# Fitting a helical minibinder to an octopus Mind bomb protein

A surface that mixes aromatic rings with exposed backbone poses a chemical problem: a binder must cover the nonpolar patches while replacing the hydrogen bonds that polar groups make with water. This site, on an octopus Mind bomb SH3 repeat domain-containing protein, combines tyrosine-bearing strands with a loop of glycines and tryptophan.

Target sequence, possibly a single domain: MGLIVSRRKFKEDELVKVNVDVDMLKMMQKGHGGWDPRMEDLIGQVGSVHGIYPSGDVVVEYREIRAYLTFNPDALTKVNQ

Starting minibinder, 84 residues: MSEAVEELVYNLRQAHDEGDEEEFQENLAAEAANFAAEVGIDPDAAQNILKSAFPQVKKGFADEEIAERVQEAVEIQQEYLAEQ

Computed backbone of the complex, before any changes:
């Protein structure tokens, strides 16, 4: 119950995408895991939620590049299947 | 594979085996800063690496598999920093 209290907008295995531009994402990543240069090419790409922190920060799996990256939840939107 | 990356993954495994996600989060900034200094990357980026790796440990991925992904992320960050 306490693990859900904060920013639980996403569920494990849910499909998501980054829905902000690169300059906004760089700013939003401050304090939420910082910048990885691969993130620019991942904007708009579908990944799956691998884990969620109590802060709401979301670990996203991108299977095609075999990468796991942590994002500010406010930069992500759900992808309808 | 650097010794730093292997030690990081071992430490994440130990944190998980002790059952203390709260302790991991409480120590994250300090552990990330130490790792960043050791491998020569931005401390904020090191936090991304640690946070991205911990759920892989929790889901039972092999340490070697996790370390390979962490090593790749470290190399990307080192190159990025060198270009700044």
């Amino acid at each position: 119950m306490g693990l859900i209290v904060s920013r639980r907008k996403f569920k494990e295995d849910e499909l998501v995408k980054v829905n902000v531009d690169v300059d906004m994402l760089k700013m939003m990543q401050k304090g939420h895991g910082g910048w990885d240069p691969r993130m620019e090419d991942l904007i708009g790409q579908v990944g799956s939620v691998h884990g969620i922190y109590p802060s709401g920060d979301v670990v996203v799996e991108y299977r095609e590049i075999r990468a796991y990256l942590t994002f500010n939840p406010d930069a992500l939107t759900k992808v309808n299947q | 594979m650097s010794e730093a990356v292997e030690e990081l993954v071992y430490n994440l495994r130990q944190a998980h085996d002790e059952g203390d996600e709260e302790e991991f989060q409480e120590n994250l900034a300090a552990e990330a800063a130490n790792f960043a200094a050791e491998v020569g990357i931005d401390p904020d980026a090191a936090q991304n690496i640690l946070k991205s790796a911990f759920p892989q440990v929790k889901k039972g991925f092999a340490d070697e598999e996790i370390a390979e992904r962490v090593q790749e992320a470290v190399e990307i960050q080192q190159e990025y920093l060198a270009e700044q």

All structures and effects here are computed, and none has been confirmed by experiment. Each design adds substitutions to the best binder so far, called the parent, and is compared with it.

## Along the target's loop and strands

The first design makes Tyr80→Met in binder helix 4, where the tyrosine rests against the target's Trp35 and Pro37. Predicted affinity falls sharply. Methionine keeps Pro37 but loses Trp35, suggesting that a flexible chain is a poor replacement for a broad ring here.

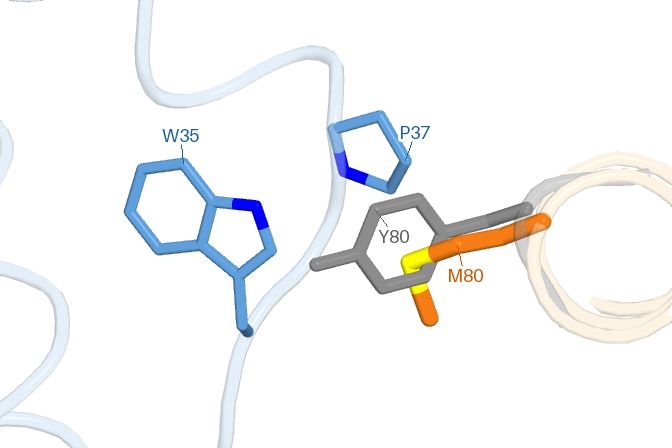
Tyr80→Met beside target Trp35 and Pro37, with the old side chain in gray, the new one in orange and target residues in blue. Only one of the repeated predictions is pictured each time, with dashes for its possible hydrogen bonds; only those that persist from model to model count as bonds in the text.

In helix 3, Asn48→Trp replaces an amide that hydrogen-bonds to the backbone of target Gly33 and Thr70. The design scores far below the parent, and no reliable binding pose emerges. The indole is probably too bulky for this polar gap and cannot reproduce the amide's bonds.

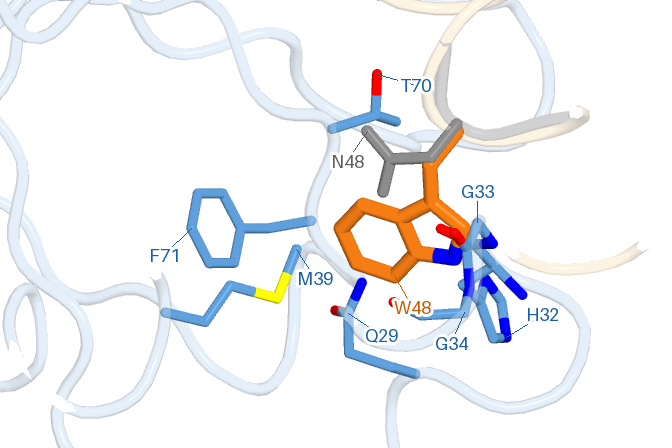
Asn48→Trp overlaid on the parent's pose, near target Gly33, Gly34 and Thr70.

Ser52→Lys + Pro55→Ile alters neighboring turns of helix 3. The serine hydrogen-bonds to target Tyr68 and Thr70, while the proline sits against target His50, Gly51 and Val59. The pair is predicted to weaken binding greatly, leaving the binder's placement uncertain. Crowding against the strands is plausible, though either substitution could be responsible.

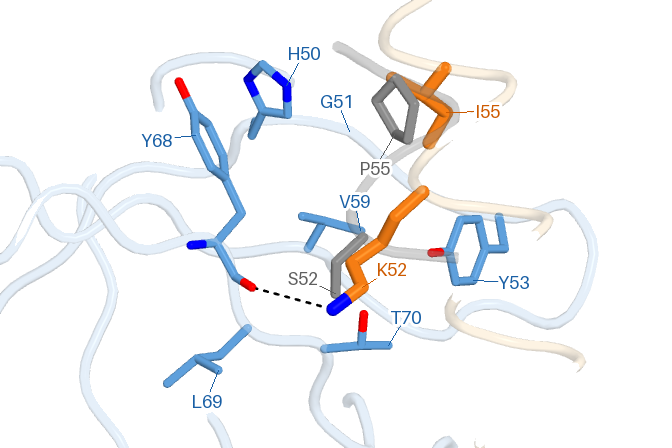
Ser52→Lys + Pro55→Ile with target His50, Val59, Tyr68 and Thr70.

One residue along, Gln56→Leu changes a side chain lying against the target's His50 and Tyr68. This is expected to hurt badly. Leucine retains only Tyr68, and the binder's Ser52, Pro55 and Lys59 each lose a contact. A branched side chain may disturb how the helix sits.

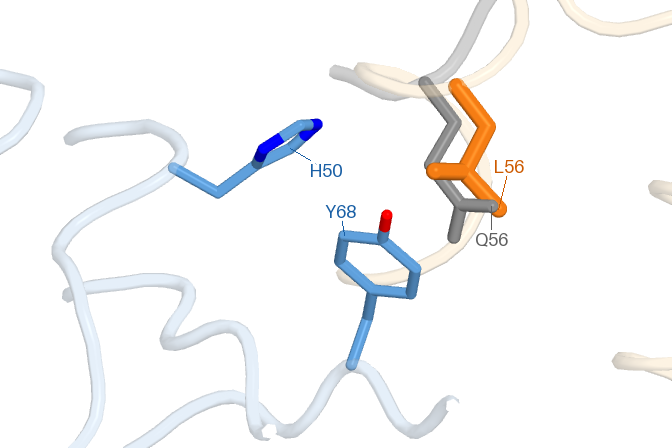
Gln56→Leu beside target His50 and Tyr68.

## The near end of helix 3 and helix 2

Asp44→Thr replaces a helix 3 residue that touches target Gly34 and hydrogen-bonds to its backbone. Predicted affinity falls. Threonine only grazes target Gly33 and Gly34, although the binder's Gln77 gains a hydrogen bond to target Asp36. Threonine may fit the loop less well, and its branching is also unfavorable in helices.

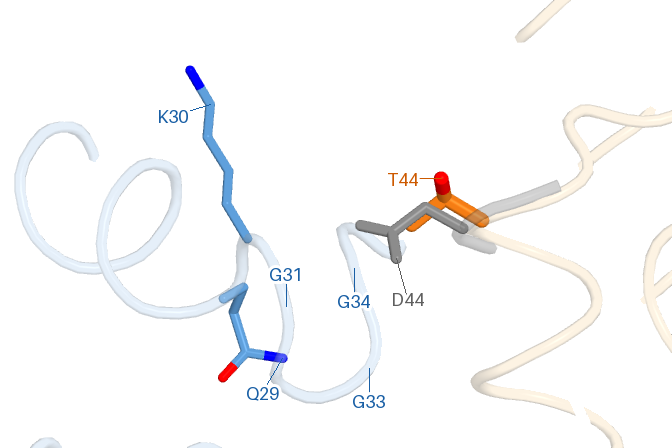
Asp44→Thr near target Gly33 and Gly34.

Asp20→Lys reverses a charge in helix 2, at a position with no lasting target contact. The substitution is predicted to strengthen binding, and this design becomes the parent. Lysine makes no steady contact either. Elsewhere, the binder's Lys59 gains a hydrogen bond to target His50, while its Asp44 loses the bond to target Gly34, which therefore seems dispensable. These shifts do not clearly explain the gain, which could reflect a change in the charge balance of this acidic binder.

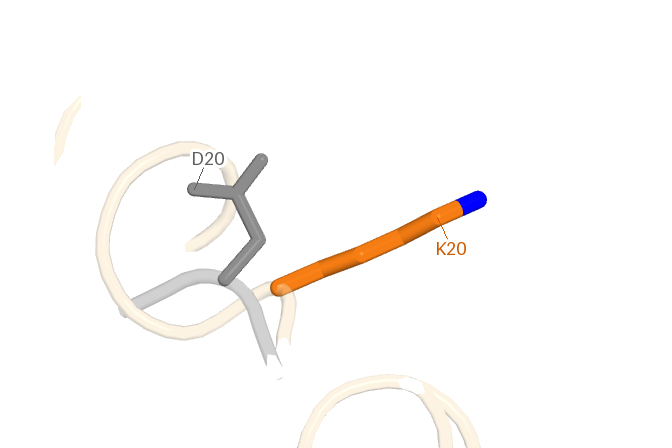
Asp20→Lys, with no target residue close enough to be drawn.

## Helix 3 and its neighbors

With Lys20 in place, Pro55→Met changes the residue covering target His50, Gly51 and Val59. The design scores below the parent. Methionine additionally reaches target Ile52 and Tyr53, with a backbone hydrogen bond to the latter, but the binder's Gln25 loses Tyr53 and its Lys59 loses a bond to His50. Accommodating the longer chain may cost more than the added contact returns.

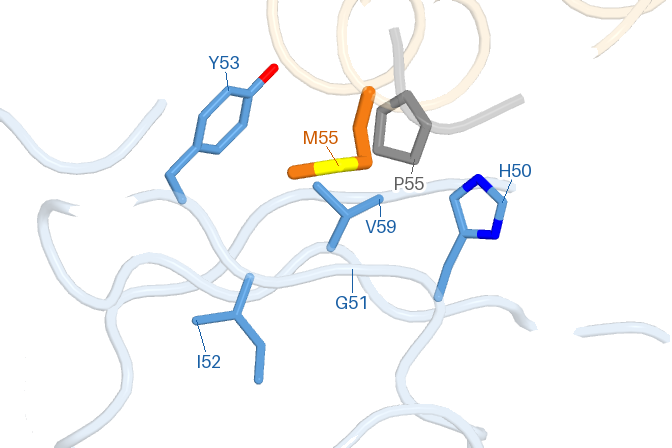
Pro55→Met against target His50, Gly51, Ile52, Tyr53 and Val59.

Lys51→Met + Pro55→Met combines that substitution with replacement of a lysine that lies against target Tyr53 and Thr70 and forms a salt bridge with target Asp57. Again, predicted affinity falls. The binder's Met51 keeps the packing and a backbone bond to Tyr53 but cannot form the salt bridge. The outcome resembles Pro55→Met alone, so it gives no clear evidence against Met51.

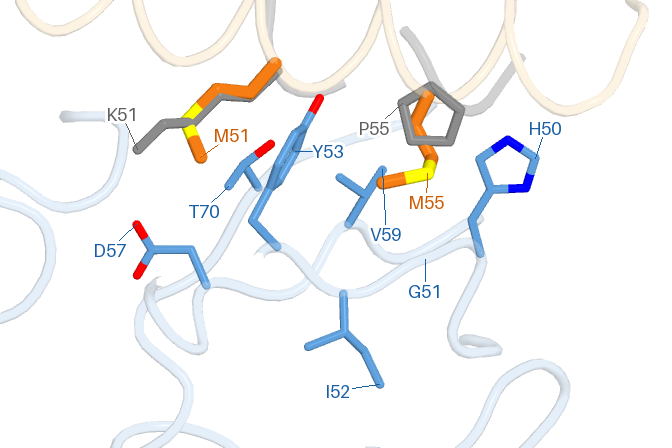
Lys51→Met + Pro55→Met near target His50, Tyr53, Asp57 and Thr70.

Ser52→Trp + Arg69→Tyr introduces aromatic rings in helices 3 and 4. The serine bonds to target Tyr68 and Thr70, and the arginine rests on Tyr68, close to the like charge of target Arg66. The combination is expected to hurt severely, and no dependable pose is found. Both designs that enlarge Ser52 lose their pose, hinting at a tight space, but each carries a second substitution.

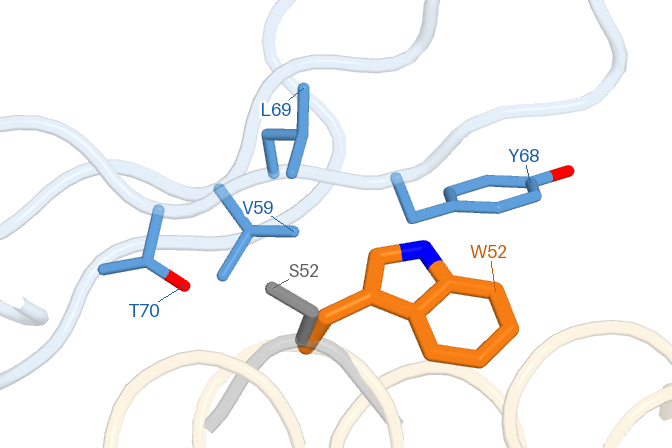
Ser52→Trp overlaid on the parent's pose, near target Tyr68, Leu69 and Thr70.

Phe24→Leu + Ala45→Glu involves only light contacts: the helix 2 phenylalanine brushes target Tyr53, and the helix 3 alanine brushes target Gly33 and Trp35. This design scores far below the parent, with no convincing placement on the target. Glutamate might crowd the loop near target Asp36, or leucine might disturb the binder's own packing. The pair cannot separate these possibilities.

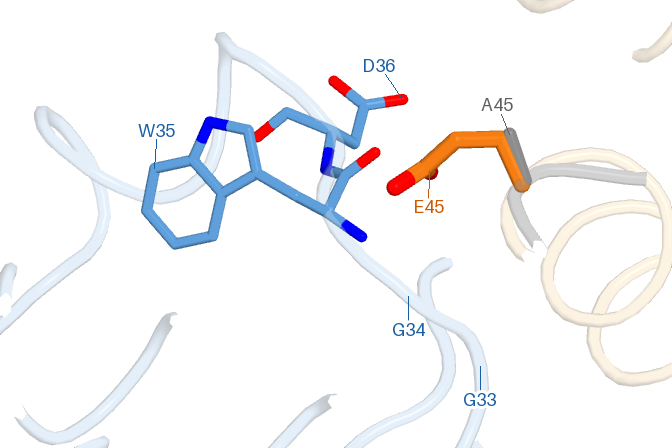
Ala45→Glu overlaid on the parent's pose, near target Gly33, Gly34, Trp35 and Asp36.

Lys51→Met now appears alone, at the residue that pairs with target Asp57 and lies against Tyr53 and Thr70. Predicted affinity is about the same, and the parent keeps lysine. Methionine packs against those same target residues and preserves the backbone bond to Tyr53. A long side chain appears to serve here with or without the charge.

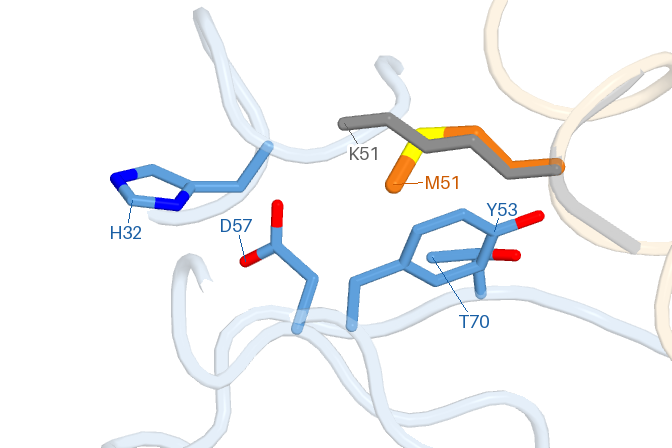
Lys51→Met among target Tyr53, Asp57 and Thr70.

Asn48→Gln lengthens the amide that bonds to the backbone of target Gly33 and Thr70. The design scores level with the parent and is not kept. Glutamine preserves those bonds, adds others to target Gly33 and Gly34, and touches target Leu69. Unlike tryptophan, either amide seems to satisfy this polar gap, although the extra contacts bring no net gain.

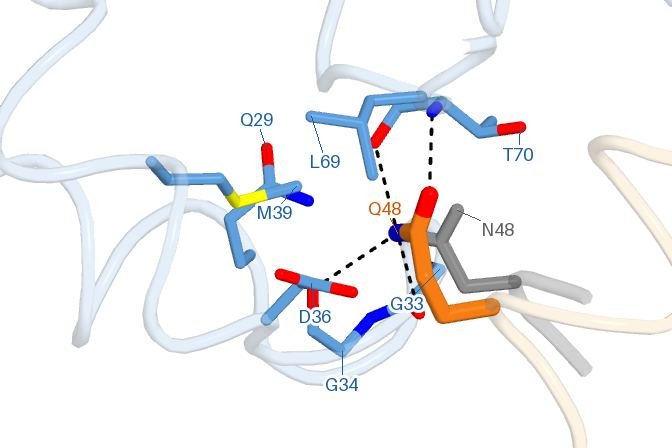
Asn48→Gln near target Gly33, Gly34, Leu69 and Thr70.

Pro55→Leu puts a branched side chain where proline meets target His50, Gly51 and Val59. It is predicted to weaken binding considerably. Leucine adds target Tyr53, but the binder's Lys51 loses Thr70, and its Ser52 loses packing on Tyr68 and a bond to the Thr70 backbone. Meanwhile, binder Asp44 gains contacts with the glycine loop. The helix appears to shift, perhaps because leucine is less adaptable than unbranched methionine.

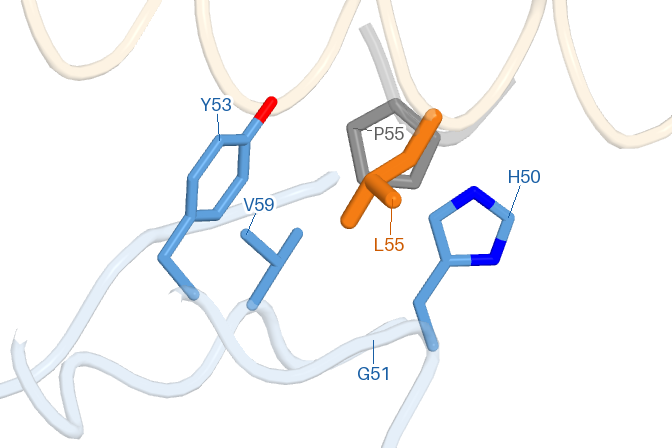
Pro55→Leu against target His50, Gly51, Tyr53 and Val59.

## Around the target's aromatic side chains

Tyr80→Ala removes the ring that covers target Trp35 and Pro37. Predicted affinity falls. Alanine scarcely reaches Pro37, and binder Asp44 regains its bond to target Gly34. Both replacements at position 80 point to a benefit from the ring, although the contacts do not explain why alanine costs less than methionine.

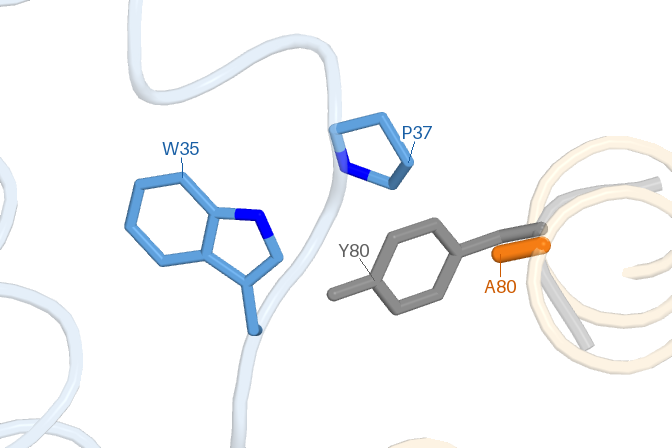
Tyr80→Ala beside target Trp35 and Pro37.

Phe54→Tyr adds a hydroxyl to a helix 3 ring that only skims target Tyr53. The expected effect is negligible, so phenylalanine stays. Tyrosine makes the same slight contact, and its hydroxyl apparently finds no partner on the target.

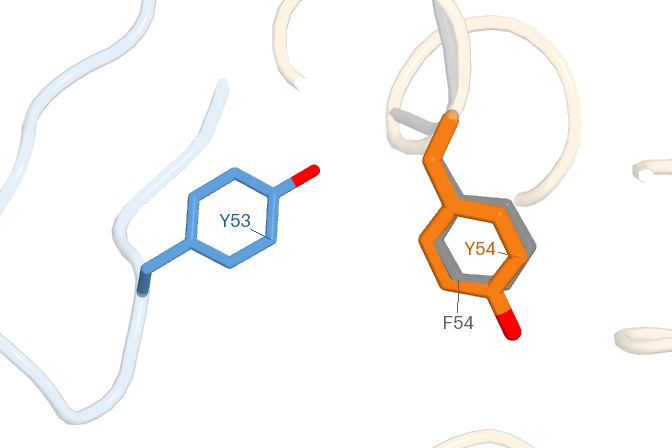
Phe54→Tyr near target Tyr53.

Gln56→Thr shortens a residue that, in this parent, rests on target Tyr68. The design scores far below the parent. Threonine hydrogen-bonds to target His50 but loses Tyr68, and the binder's Phe61 parts from both rings. Since leucine also fares poorly, glutamine's combination of reach and a polar tip may be what suits this position.

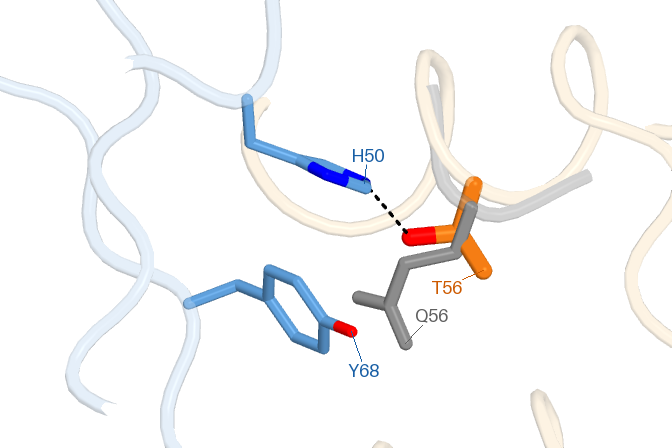
Gln56→Thr beside target His50 and Tyr68.

Phe61→Leu changes the binder loop residue that lies against target His50 and Tyr68. Predicted affinity hardly moves, and the parent stands. Leucine only grazes Tyr68, but binder Lys59 gains a salt bridge to target Asp13 and binder Arg69 bonds to the backbone of target Arg66. These gains may offset the loss, or the ring may contribute little.

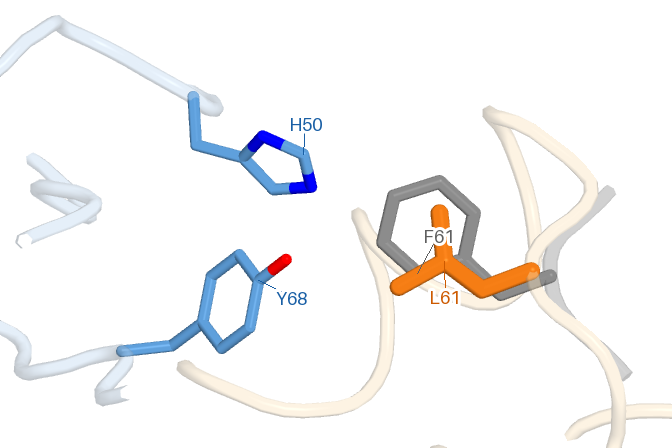
Phe61→Leu near target His50 and Tyr68.

Pro55→Met + Gln77→Ala alters the proline over target His50, Gly51 and Val59, along with a helix 4 glutamine that bonds to the backbone of target Trp35. The pair is predicted to strengthen binding and is kept. Methionine again extends to target Ile52 and Tyr53, while alanine just brushes target Pro37. Binder Asp44 now packs against Trp35, and binder Ala45 and Asn48 form backbone-to-backbone bonds with target Trp35 and Gly33, respectively.

Pro55→Met alone scores below this same parent, so Gln77→Ala makes the difference when methionine is present. Trimming the glutamine may let the target's loop settle against helix 3. Whether it would help with proline still in place is untested.

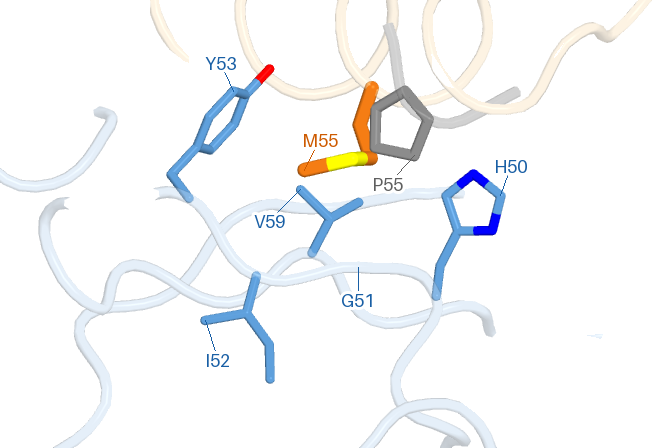
Pro55→Met, from the paired design, against target His50, Gly51, Ile52, Tyr53 and Val59.

## What the target wants from a binder

The best design carries Asp20→Lys + Pro55→Met + Gln77→Ala. It scores far above the starting binder and has a confidently predicted interface.

Final sequence: MSEAVEELVYNLRQAHDEGKEEEFQENLAAEAANFAAEVGIDPDAAQNILKSAFMQVKKGFADEEIAERVQEAVEIAQEYLAEQ

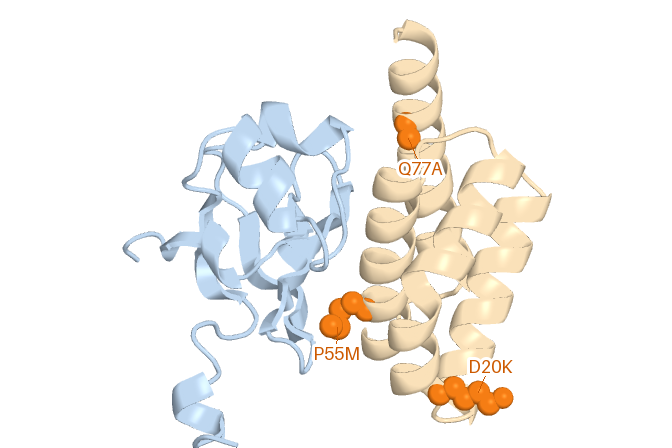
The final complex, with the target in pale blue, the binder in pale orange and the substituted side chains as orange spheres.

The predictions favor an interface carried by binder helix 3. Position 48 suits an amide, asparagine or glutamine, that can reach the backbone of target Gly33 and Thr70. Position 56 favors glutamine against target Tyr68. Small residues at 45 and 52 look prudent, with serine at 52 bonding to the target's strand, though both positions are tested only in pairs. Position 51 accepts a long side chain with or without charge, and 54 and 61 tolerate conservative substitutions.

Position 55 favors proline over methionine or leucine when binder Gln77 is present, while methionine with Ala77 scores best. Beyond the core, the predictions prefer tyrosine at 80 near target Pro37, aspartate over threonine at 44, and lysine over aspartate at 20.

They argue against tryptophan at 48, leucine at 55, leucine or threonine at 56, and removal of the ring at 80. Extra contacts at one position appear to count for little unless helix 3 stays well seated against both the target's strands and its loop.